# Antibody substitutions against a stress-response A/B barrel protein

The target was a stress-response A/B barrel domain-containing protein from Hyphomicrobiales, possibly a single domain of it.

Target sequence: MQHMAVFNLRYAPESSEEASFIKTIEYLGTLQGVKNYKVWRQTGAQADFAFAISMEFETVADFRSYMLNEDHLNFAYDKWYPHIRNSMDINLEEMTDKEVGRP

Starting antibody Fv, with each chain numbered sequentially: VH: EVQLVESGGGVVQPGRSLRLSCAASGFTFSDYDMHWVRQAPGKGLEWVAVIRKITGKKYYADSVKGRFTISRDNSKSTLYLQMNNLRAEDTAVYYCAREGIIREGNVVTYLLGFDYWGQGTLVTVSS VL: QSVLTQPPSVSAAPGQKVTISCSGSSSKFEGSFVSWYQQLPGTAPKLLIYDNSERPSGIPDRFSGSKSGTSATLGITGLQTGDEADYYCGTLLVSERRYVFGGGTKLTVL

Predicted structure:
Amino acid sequence: MQHMAVFNLRYAPESSEEASFIKTIEYLGTLQGVKNYKVWRQTGAQADFAFAISMEFETVADFRSYMLNEDHLNFAYDKWYPHIRNSMDINLEEMTDKEVGRP
Amino acid sequence: EVQLVESGGGVVQPGRSLRLSCAASGFTFSDYDMHWVRQAPGKGLEWVAVIRKITGKKYYADSVKGRFTISRDNSKSTLYLQMNNLRAEDTAVYYCAREGIIREGNVVTYLLGFDYWGQGTLVTVSS
Amino acid sequence: QSVLTQPPSVSAAPGQKVTISCSGSSSKFEGSFVSWYQQLPGTAPKLLIYDNSERPSGIPDRFSGSKSGTSATLGITGLQTGDEADYYCGTLLVSERRYVFGGGTKLTVL
Repeated sequence: MQHMAVFNLRYAPESSEEASFIKTIEYLGTLQGVKNYKVWRQTGAQADFAFAISMEFETVADFRSYMLNEDHLNFAYDKWYPHIRNSMDINLEEMTDKEVGRP
Repeated sequence: EVQLVESGGGVVQPGRSLRLSCAASGFTFSDYDMHWVRQAPGKGLEWVAVIRKITGKKYYADSVKGRFTISRDNSKSTLYLQMNNLRAEDTAVYYCAREGIIREGNVVTYLLGFDYWGQGTLVTVSS
Repeated sequence: QSVLTQPPSVSAAPGQKVTISCSGSSSKFEGSFVSWYQQLPGTAPKLLIYDNSERPSGIPDRFSGSKSGTSATLGITGLQTGDEADYYCGTLLVSERRYVFGGGTKLTVL
């Protein structure tokens, strides 16, 4: 399954605080069960969110373990929430070949 | 409608203890960080303590650290402040305050400020 | 010792504009975000402004906020006698995981 968060920071674009935060969130890619971790910048005009992170989990159970993991929760409170103006979580599973009509 | 109602204030002697309660309604209590803020008579606001949602981590102002304990019971939607070894300078109105979050669908906005307050409960510490 | 400094009082006539300042004494304030609270006589505080300049729903646009460097400002236009209150700035000191308020400003509408 795919987990994404799209977000805006409280800091001005291209500020040192922005750069520091983007470096800080690399930590999330090191947590147990997280695969294919990426940090994204929005390039669409007039989009509601400037940044995203994405990660993958082999199972829904692995994702739930990540969400409840103490290291994840401590990071969220200490390093994420104070710097994020707003955010939205996006949780996806890939549709099967049958569901999308692939042979 | 969001409501916060404090109780448990009263007159106590120095060195004694009190337990304050804050009953919350009109929102999902477990989704919010909760704070205590106090105001001595004729004085300004002083932040006292926070308890985090989910992890339950607690942080205190230096003036109360080691004497006060913040806690919560999510099943009762209630915030608590245990105040031990009370001093005259603890005399104040104690407010329960919610750290604000705006939810619009799946979008969450973090206010880093107190969007709802109770009306307060008076604690008087005197001989 | 106050991290946030506010003037003790300000006054202006009905219909006029007033500003209330909030100054930080540390570099931590430059990277922080300010909220403003109104406390009417005998009542609990009410959030007026968060995130330096944002108004919660129900706060009229004659209340405004700004922050530049070590100073934040609450602006009130079209003053009404019902605006007579104490006003507090506040901010979260992230690295210290504690919240701080300014000393408060008493607004008198004359």

All structures and binding outcomes described here were computed predictions, not experimental measurements.

## H:I54R, H:K57T, H:Y59L and H:L112R

The first variant changed four heavy-chain residues (H: and L: mark the antibody chains; target residues have no prefix). H:I54 lay against L73, H:K57 hydrogen-bonded to N74, H:Y59 had no lasting contact, and H:L112 rested on R10 and P82.

Predicted binding was weaker than for the starting design, which remained the current lead. The L73 contact and the N74 bond disappeared, and H:R112 brought a positive charge next to R10. Either the losses or the repulsion could have been responsible.

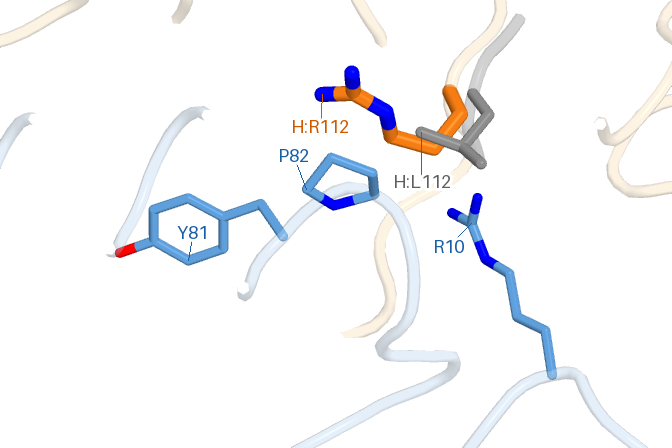
H:L112R near R10, Y81 and P82, with the old side chain gray, the new one orange and target residues blue. Throughout, dashed lines are the polar contacts of just the one model drawn; the text counts only contacts that most of the models share.

## H:D33G, H:Y110F, H:L112P and L:G31E

H:Y110 lay against Y81 and I84, while its backbone bonded to R10 and R85. H:L112 touched R10 and P82, H:D33 grazed Y77, and L:G31 made no regular contact.

By the model, this variant was far less likely to bind. H:F110 preserved the tyrosine's contacts, but H:P112 lost P82 and H:G33 lost Y77. Proline may also have strained CDR-H3, though no single cause could be isolated.

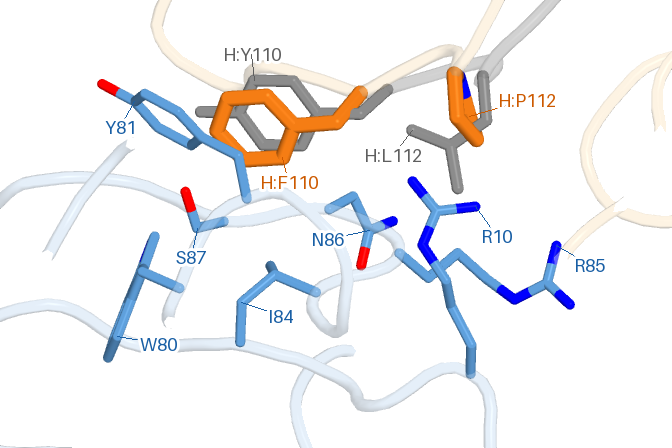
H:Y110F and H:L112P with R10, Y81, I84 and R85.

## L:F33T

The ring of L:F33, in CDR-L1, sat against R10 and Y11. Replacing it with threonine was predicted to be harmless, but offered no gain and was not kept. L:T33 still touched R10 and gave up Y11, suggesting that the Y11 contact contributed little.

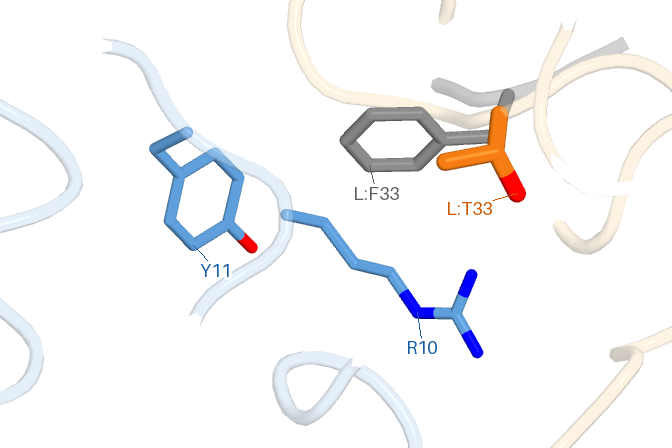
L:F33T beside R10 and Y11.

## L:D51L

L:D51, in CDR-L2, formed salt bridges with R10 and R85. With leucine there, predicted binding was much weaker, and the antibody could no longer be placed reliably on the target. The likely reason was that two neighboring arginines had lost the carboxylate balancing their charge.

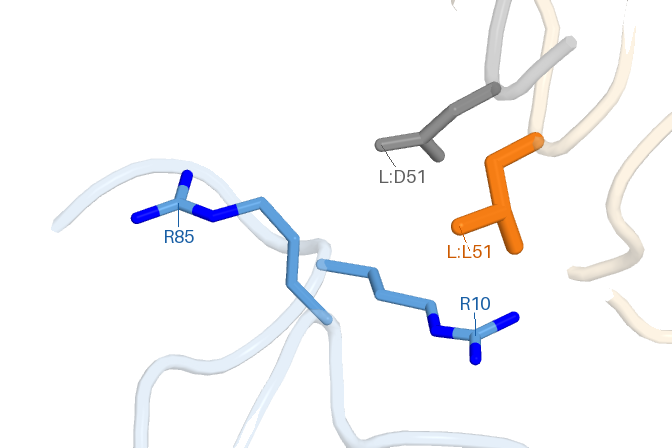
L:D51L with R10 and R85.

## H:K53H

H:K53, in CDR-H2, leaned on Y77 and hydrogen-bonded to it through its own backbone. Histidine left predicted binding essentially unchanged, and the current lead kept its lysine. H:H53 had no consistent contact with the target, so this position's hold on Y77 appeared dispensable.

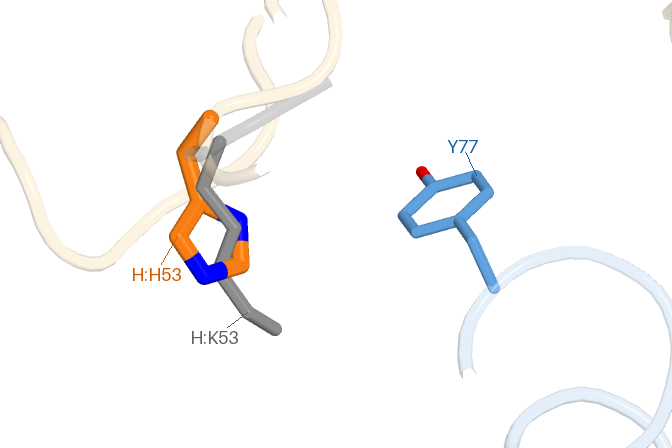
H:K53H next to Y77.

## H:Y110V

This substitution removed the CDR-H3 ring that lay against Y81 and I84, and it was predicted to be harmful. Valine kept the backbone bonds to R10 and R85 but reached neither Y81 nor I84, and H:K53 lost its backbone bond to Y77. The main chain alone was apparently not enough without a side chain large enough to cover that surface.

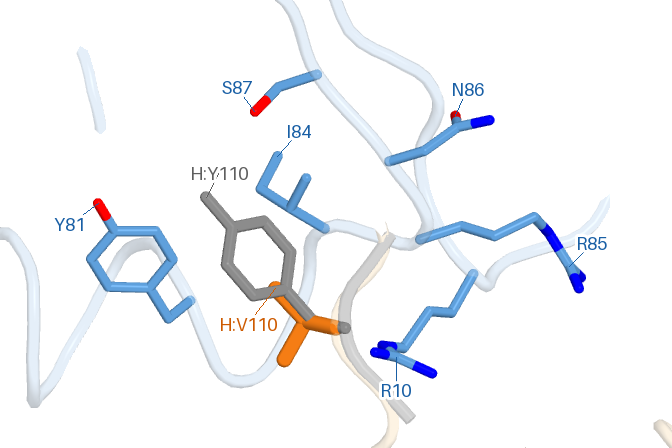
H:Y110V with R10, Y81, I84 and R85.

## H:T109I, H:L111I, H:L112A and L:D51P

H:T109 contacted N86, H:L111 brushed R10, H:L112 lay on R10 and P82, and L:D51 paired with R10 and R85.

The model rated this variant much less likely to bind and found no convincing binding mode. Losing the aspartate could have been sufficient, given L:D51L, although the CDR-H3 substitutions may have added to the damage.

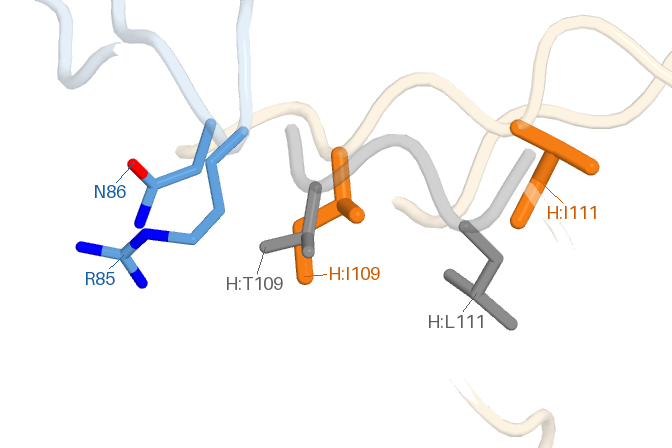
H:T109I and H:L111I near R85 and N86.

## H:R52Y, H:V108E, L:L92W and L:V94T

H:R52 rested on Y77, H:V108 made a backbone-to-backbone bond with S87, and L:V94 touched P82. L:L92 had no sustained target contact.

Predicted binding was stronger, and this variant became the current lead. H:Y52 stayed on Y77, H:E108 kept the S87 bond, and L:W92 remained off the target. L:T94 now reached D78 as well as P82, and L:E54 came against R85. Aromatic packing on Y77 and a polar neighbor for D78 were both plausible gains, but the credit belonged to the set.

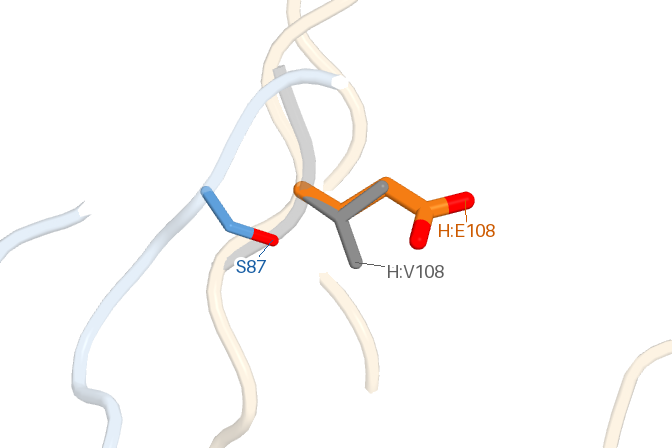
H:V108E alongside S87.

## H:Y110D

In the current lead, H:Y110 hydrogen-bonded to S87 in addition to its contacts with R10, Y81, I84 and R85. Aspartate was predicted to be very harmful, leaving no trustworthy pose. Despite the nearby arginines, a short, charged side chain was probably a poor match for the nonpolar surfaces of Y81 and I84.

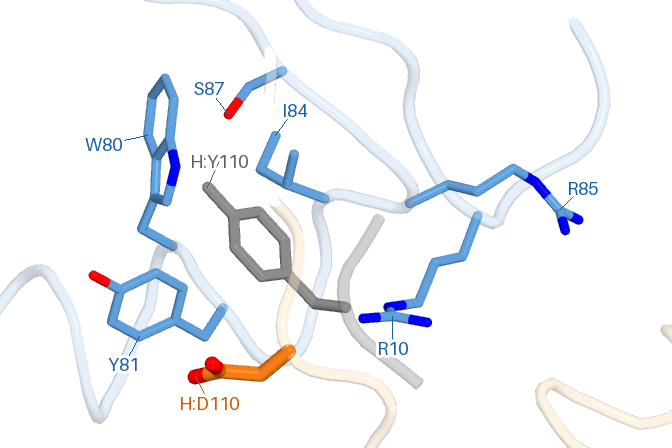
H:Y110D, overlaid on the earlier design's pose, with R10, Y81, I84 and R85.

## H:Y52R, H:K57N, H:E108V and L:R97H

Two of these substitutions restored starting residues, replacing H:Y52 on Y77 and H:E108 beside S87. The others altered H:K57, bonded to N74, and L:R97, which formed a salt bridge with D78.

The variant was less likely to bind than the current lead, by the model. The reverted positions kept their contacts, but H:N57 only skimmed N74, and L:H97 made a hydrogen bond in place of the salt bridge. Weaker polar pairing may have mattered, as may the reversions.

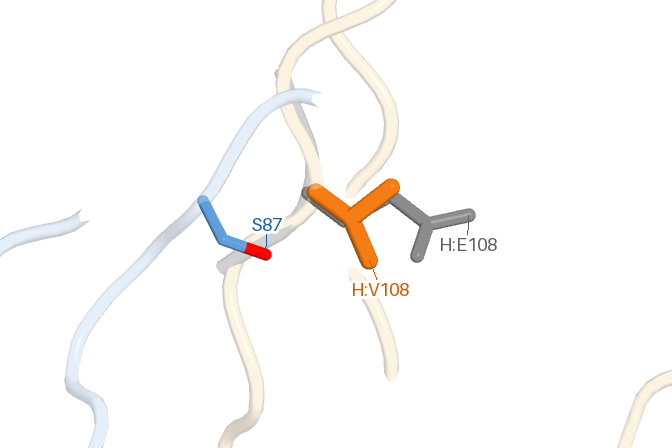
H:E108V beside S87.

## H:D33Y, H:Y52L, L:G31M and L:F33S

H:D33 hydrogen-bonded to Y77 in the current lead, and H:Y52 lay against the same residue. L:F33 covered R10 and Y11, while L:G31 had no steady partner.

Together the substitutions weakened predicted binding. H:Y33 touched Y77 and Y81 without the hydrogen bond, H:L52 stayed on Y77, and L:S33 bonded to R10. Elsewhere, the bond from H:K57 to N74 was lost. The added packing apparently did not make up for the missing polar interactions.

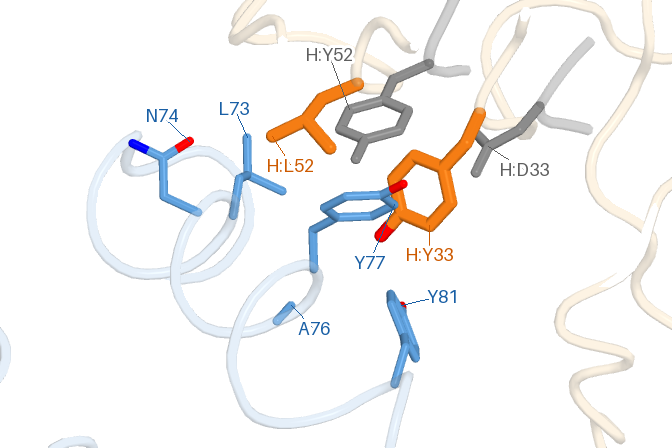
H:D33Y and H:Y52L near L73, Y77 and Y81.

## H:Y52L, H:T55L, H:Y110W and H:L112W

H:Y52 and H:T55 contacted the helical residues Y77 and L73, respectively. H:Y110 sat on Y81 and I84 and bonded to R10, R85 and S87, with H:L112 nearby on R10 and P82.

Predicted binding fell sharply. Both leucines held their contacts, but H:W110 shifted toward Y77, losing I84 and the bonds to R85 and S87, and H:W112 left R10 for Y81. Two bulky indoles may have pushed CDR-H3 away from the target strand.

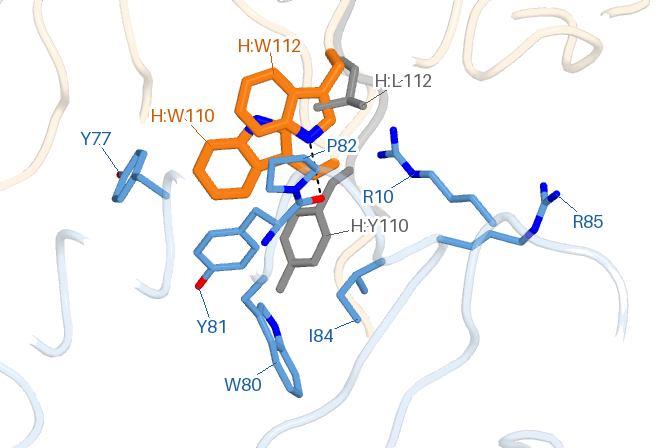
H:Y110W and H:L112W with R10, Y77, Y81, P82, I84 and R85.

## H:T109E, H:Y110G, L:F33Y and L:R97K

These substitutions involved H:T109 on N86, the H:Y110 ring on Y81 and I84, L:F33 on R10 and Y11, and the salt bridge from L:R97 to D78.

The combination was predicted to be severely harmful, and no reliable complex emerged. Removing the ring was the leading suspect, since valine and aspartate had each lowered predicted binding there on their own.

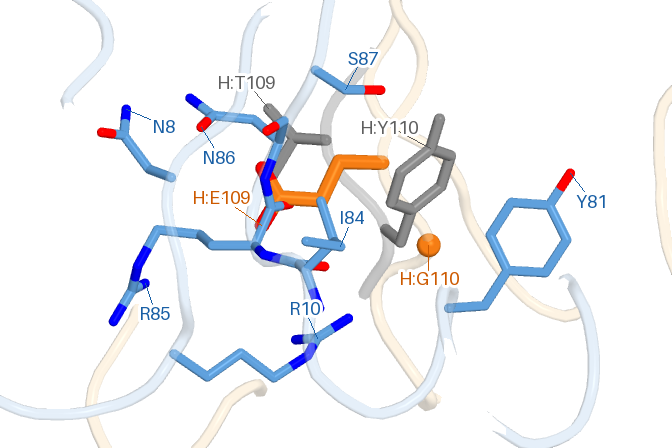
H:Y110G and H:T109E, overlaid on the earlier design's pose, with R10, Y81, I84, R85 and N86.

## H:D33S

H:D33, in CDR-H1, both touched and hydrogen-bonded to Y77. With serine, the antibody was far less likely to bind, by the model. H:S33 scarcely reached Y77, and the contacts of L:E54 with R85 and L:T94 with D78 also disappeared. The carboxylate probably fixed Y77 in a way that helped seat the wider interface.

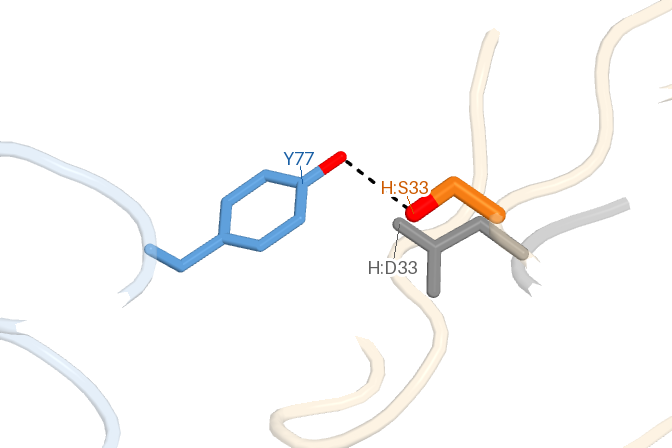
H:D33S next to Y77.

## H:E108I, H:T109S, H:Y110F and H:L111I

Along this stretch of CDR-H3, H:E108 paired with the S87 backbone and H:T109 touched N86. H:Y110 lay on Y81 and I84 and bonded to R10, R85 and S87, while H:L111 had no stable contact.

Predicted binding was weaker. The backbone bonds survived, but H:F110, lacking a hydroxyl, lost the S87 bond, and H:S109 only grazed N86. R85 also lost its salt bridges with L:D51 and L:E54. Several modest losses may have added up.

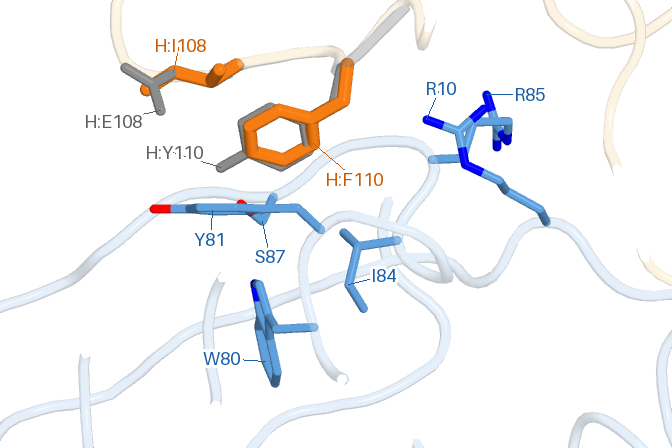
H:Y110F and H:E108I with R10, Y81, I84, R85 and S87.

## L:P56L

L:P56, in CDR-L2, had no persistent contact with the target. Leucine was predicted to be helpful, and the variant became the current lead. L:L56 did not engage the target either, and the only new interaction was a hydrogen bond from H:K53 to Y77, on the other chain. The contacts did not explain the gain.

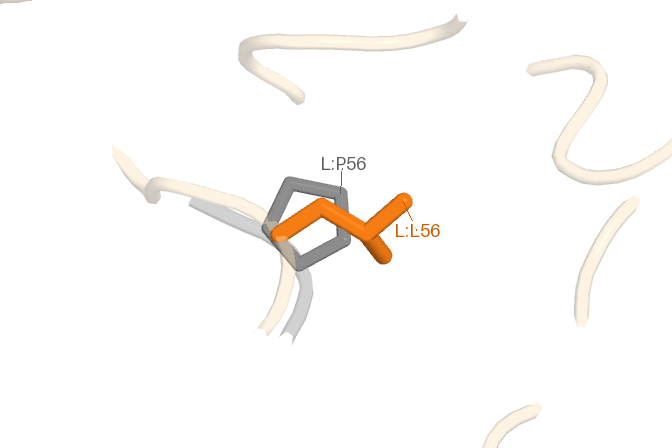
L:P56L, with no target residue close enough to be drawn.

## H:V107H

H:V107, in CDR-H3, nestled against F49 and M88. Histidine made predicted binding much weaker. It kept both contacts and even bonded to N86, while H:N106 gained a bond to the D89 backbone. The contacts thus gave no clear explanation, though burying a larger, polar ring against a greasy patch may have cost more than the new bonds returned.

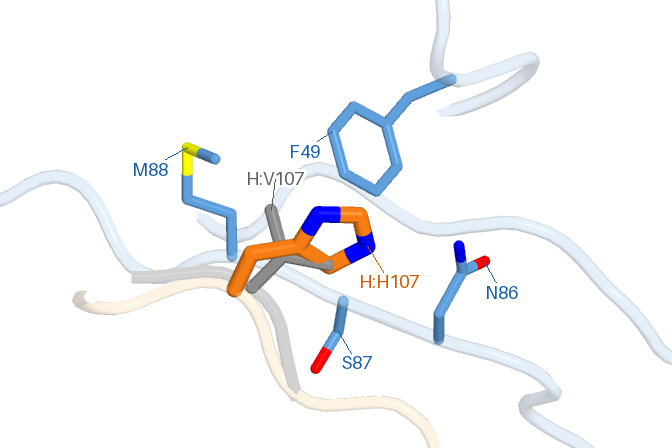
H:V107H with F49, N86 and M88.

## H:I54L

H:I54, in CDR-H2, lay against L73. By the model, the leucine variant was more likely to bind, and it became the current lead. H:L54 touched both L73 and Y77 and bonded to Y77 through its backbone, while H:K53 gave up its recently gained bond. Moving the branch point outward probably let the side chain fit the helix face better.

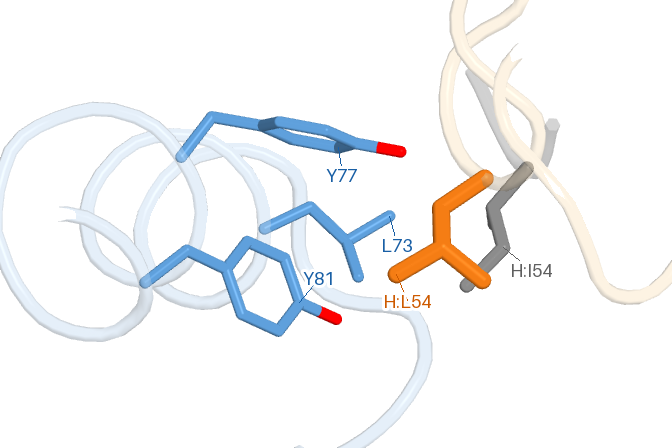
H:I54L with L73, Y77 and Y81.

## The final design

The H:I54L variant was the best overall, with much stronger predicted binding than the start and a confidently modelled interface. It carried H:R52Y, H:I54L, H:V108E, L:P56L, L:L92W and L:V94T.

Final sequence: VH: EVQLVESGGGVVQPGRSLRLSCAASGFTFSDYDMHWVRQAPGKGLEWVAVIYKLTGKKYYADSVKGRFTISRDNSKSTLYLQMNNLRAEDTAVYYCAREGIIREGNVETYLLGFDYWGQGTLVTVSS VL: QSVLTQPPSVSAAPGQKVTISCSGSSSKFEGSFVSWYQQLPGTAPKLLIYDNSERLSGIPDRFSGSKSGTSATLGITGLQTGDEADYYCGTWLTSERRYVFGGGTKLTVL

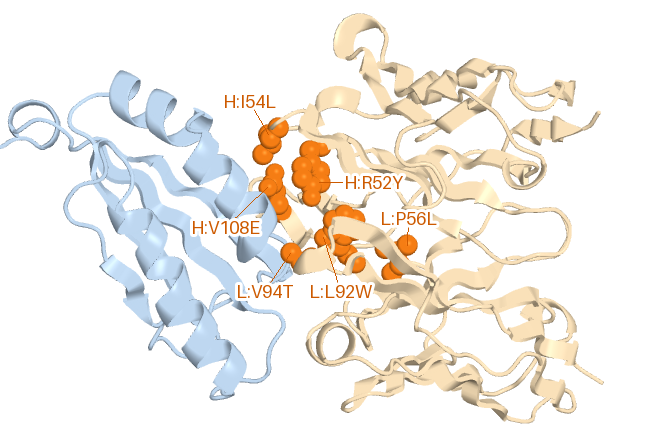
The final complex, with the target pale blue, the antibody pale orange and the side chains that differ from the start as orange spheres.

## What the predictions favored

Along the target strand, the predictions favored a CDR-H3 that paired its backbone with R85 and S87. Tyrosine at H:110 covered W80, Y81 and I84 and bonded to S87, and a compact, nonpolar H:V107 suited F49 and M88. Leucine at H:112 fitted between R10 and P82, though its replacements were only tested in combination.

The charged residues called for opposite charges, above all L:D51 for R10 and R85, and probably L:R97 for D78. On the helix, Y77 was best served by the H:D33 carboxylate, with H:L54 spanning L73 and Y77. H:Y52 on Y77 and H:K57 on N74 had support only from combined substitutions. L:F33 and H:K53 each tolerated a replacement, and leucine was favored at L:56 without any direct contact.

The predictions argued against removing either aspartate, shrinking or charging H:110, and placing histidine on the F49 and M88 patch. Less certainly, they also disfavored positive charge beside R10 and tryptophans crowded into CDR-H3.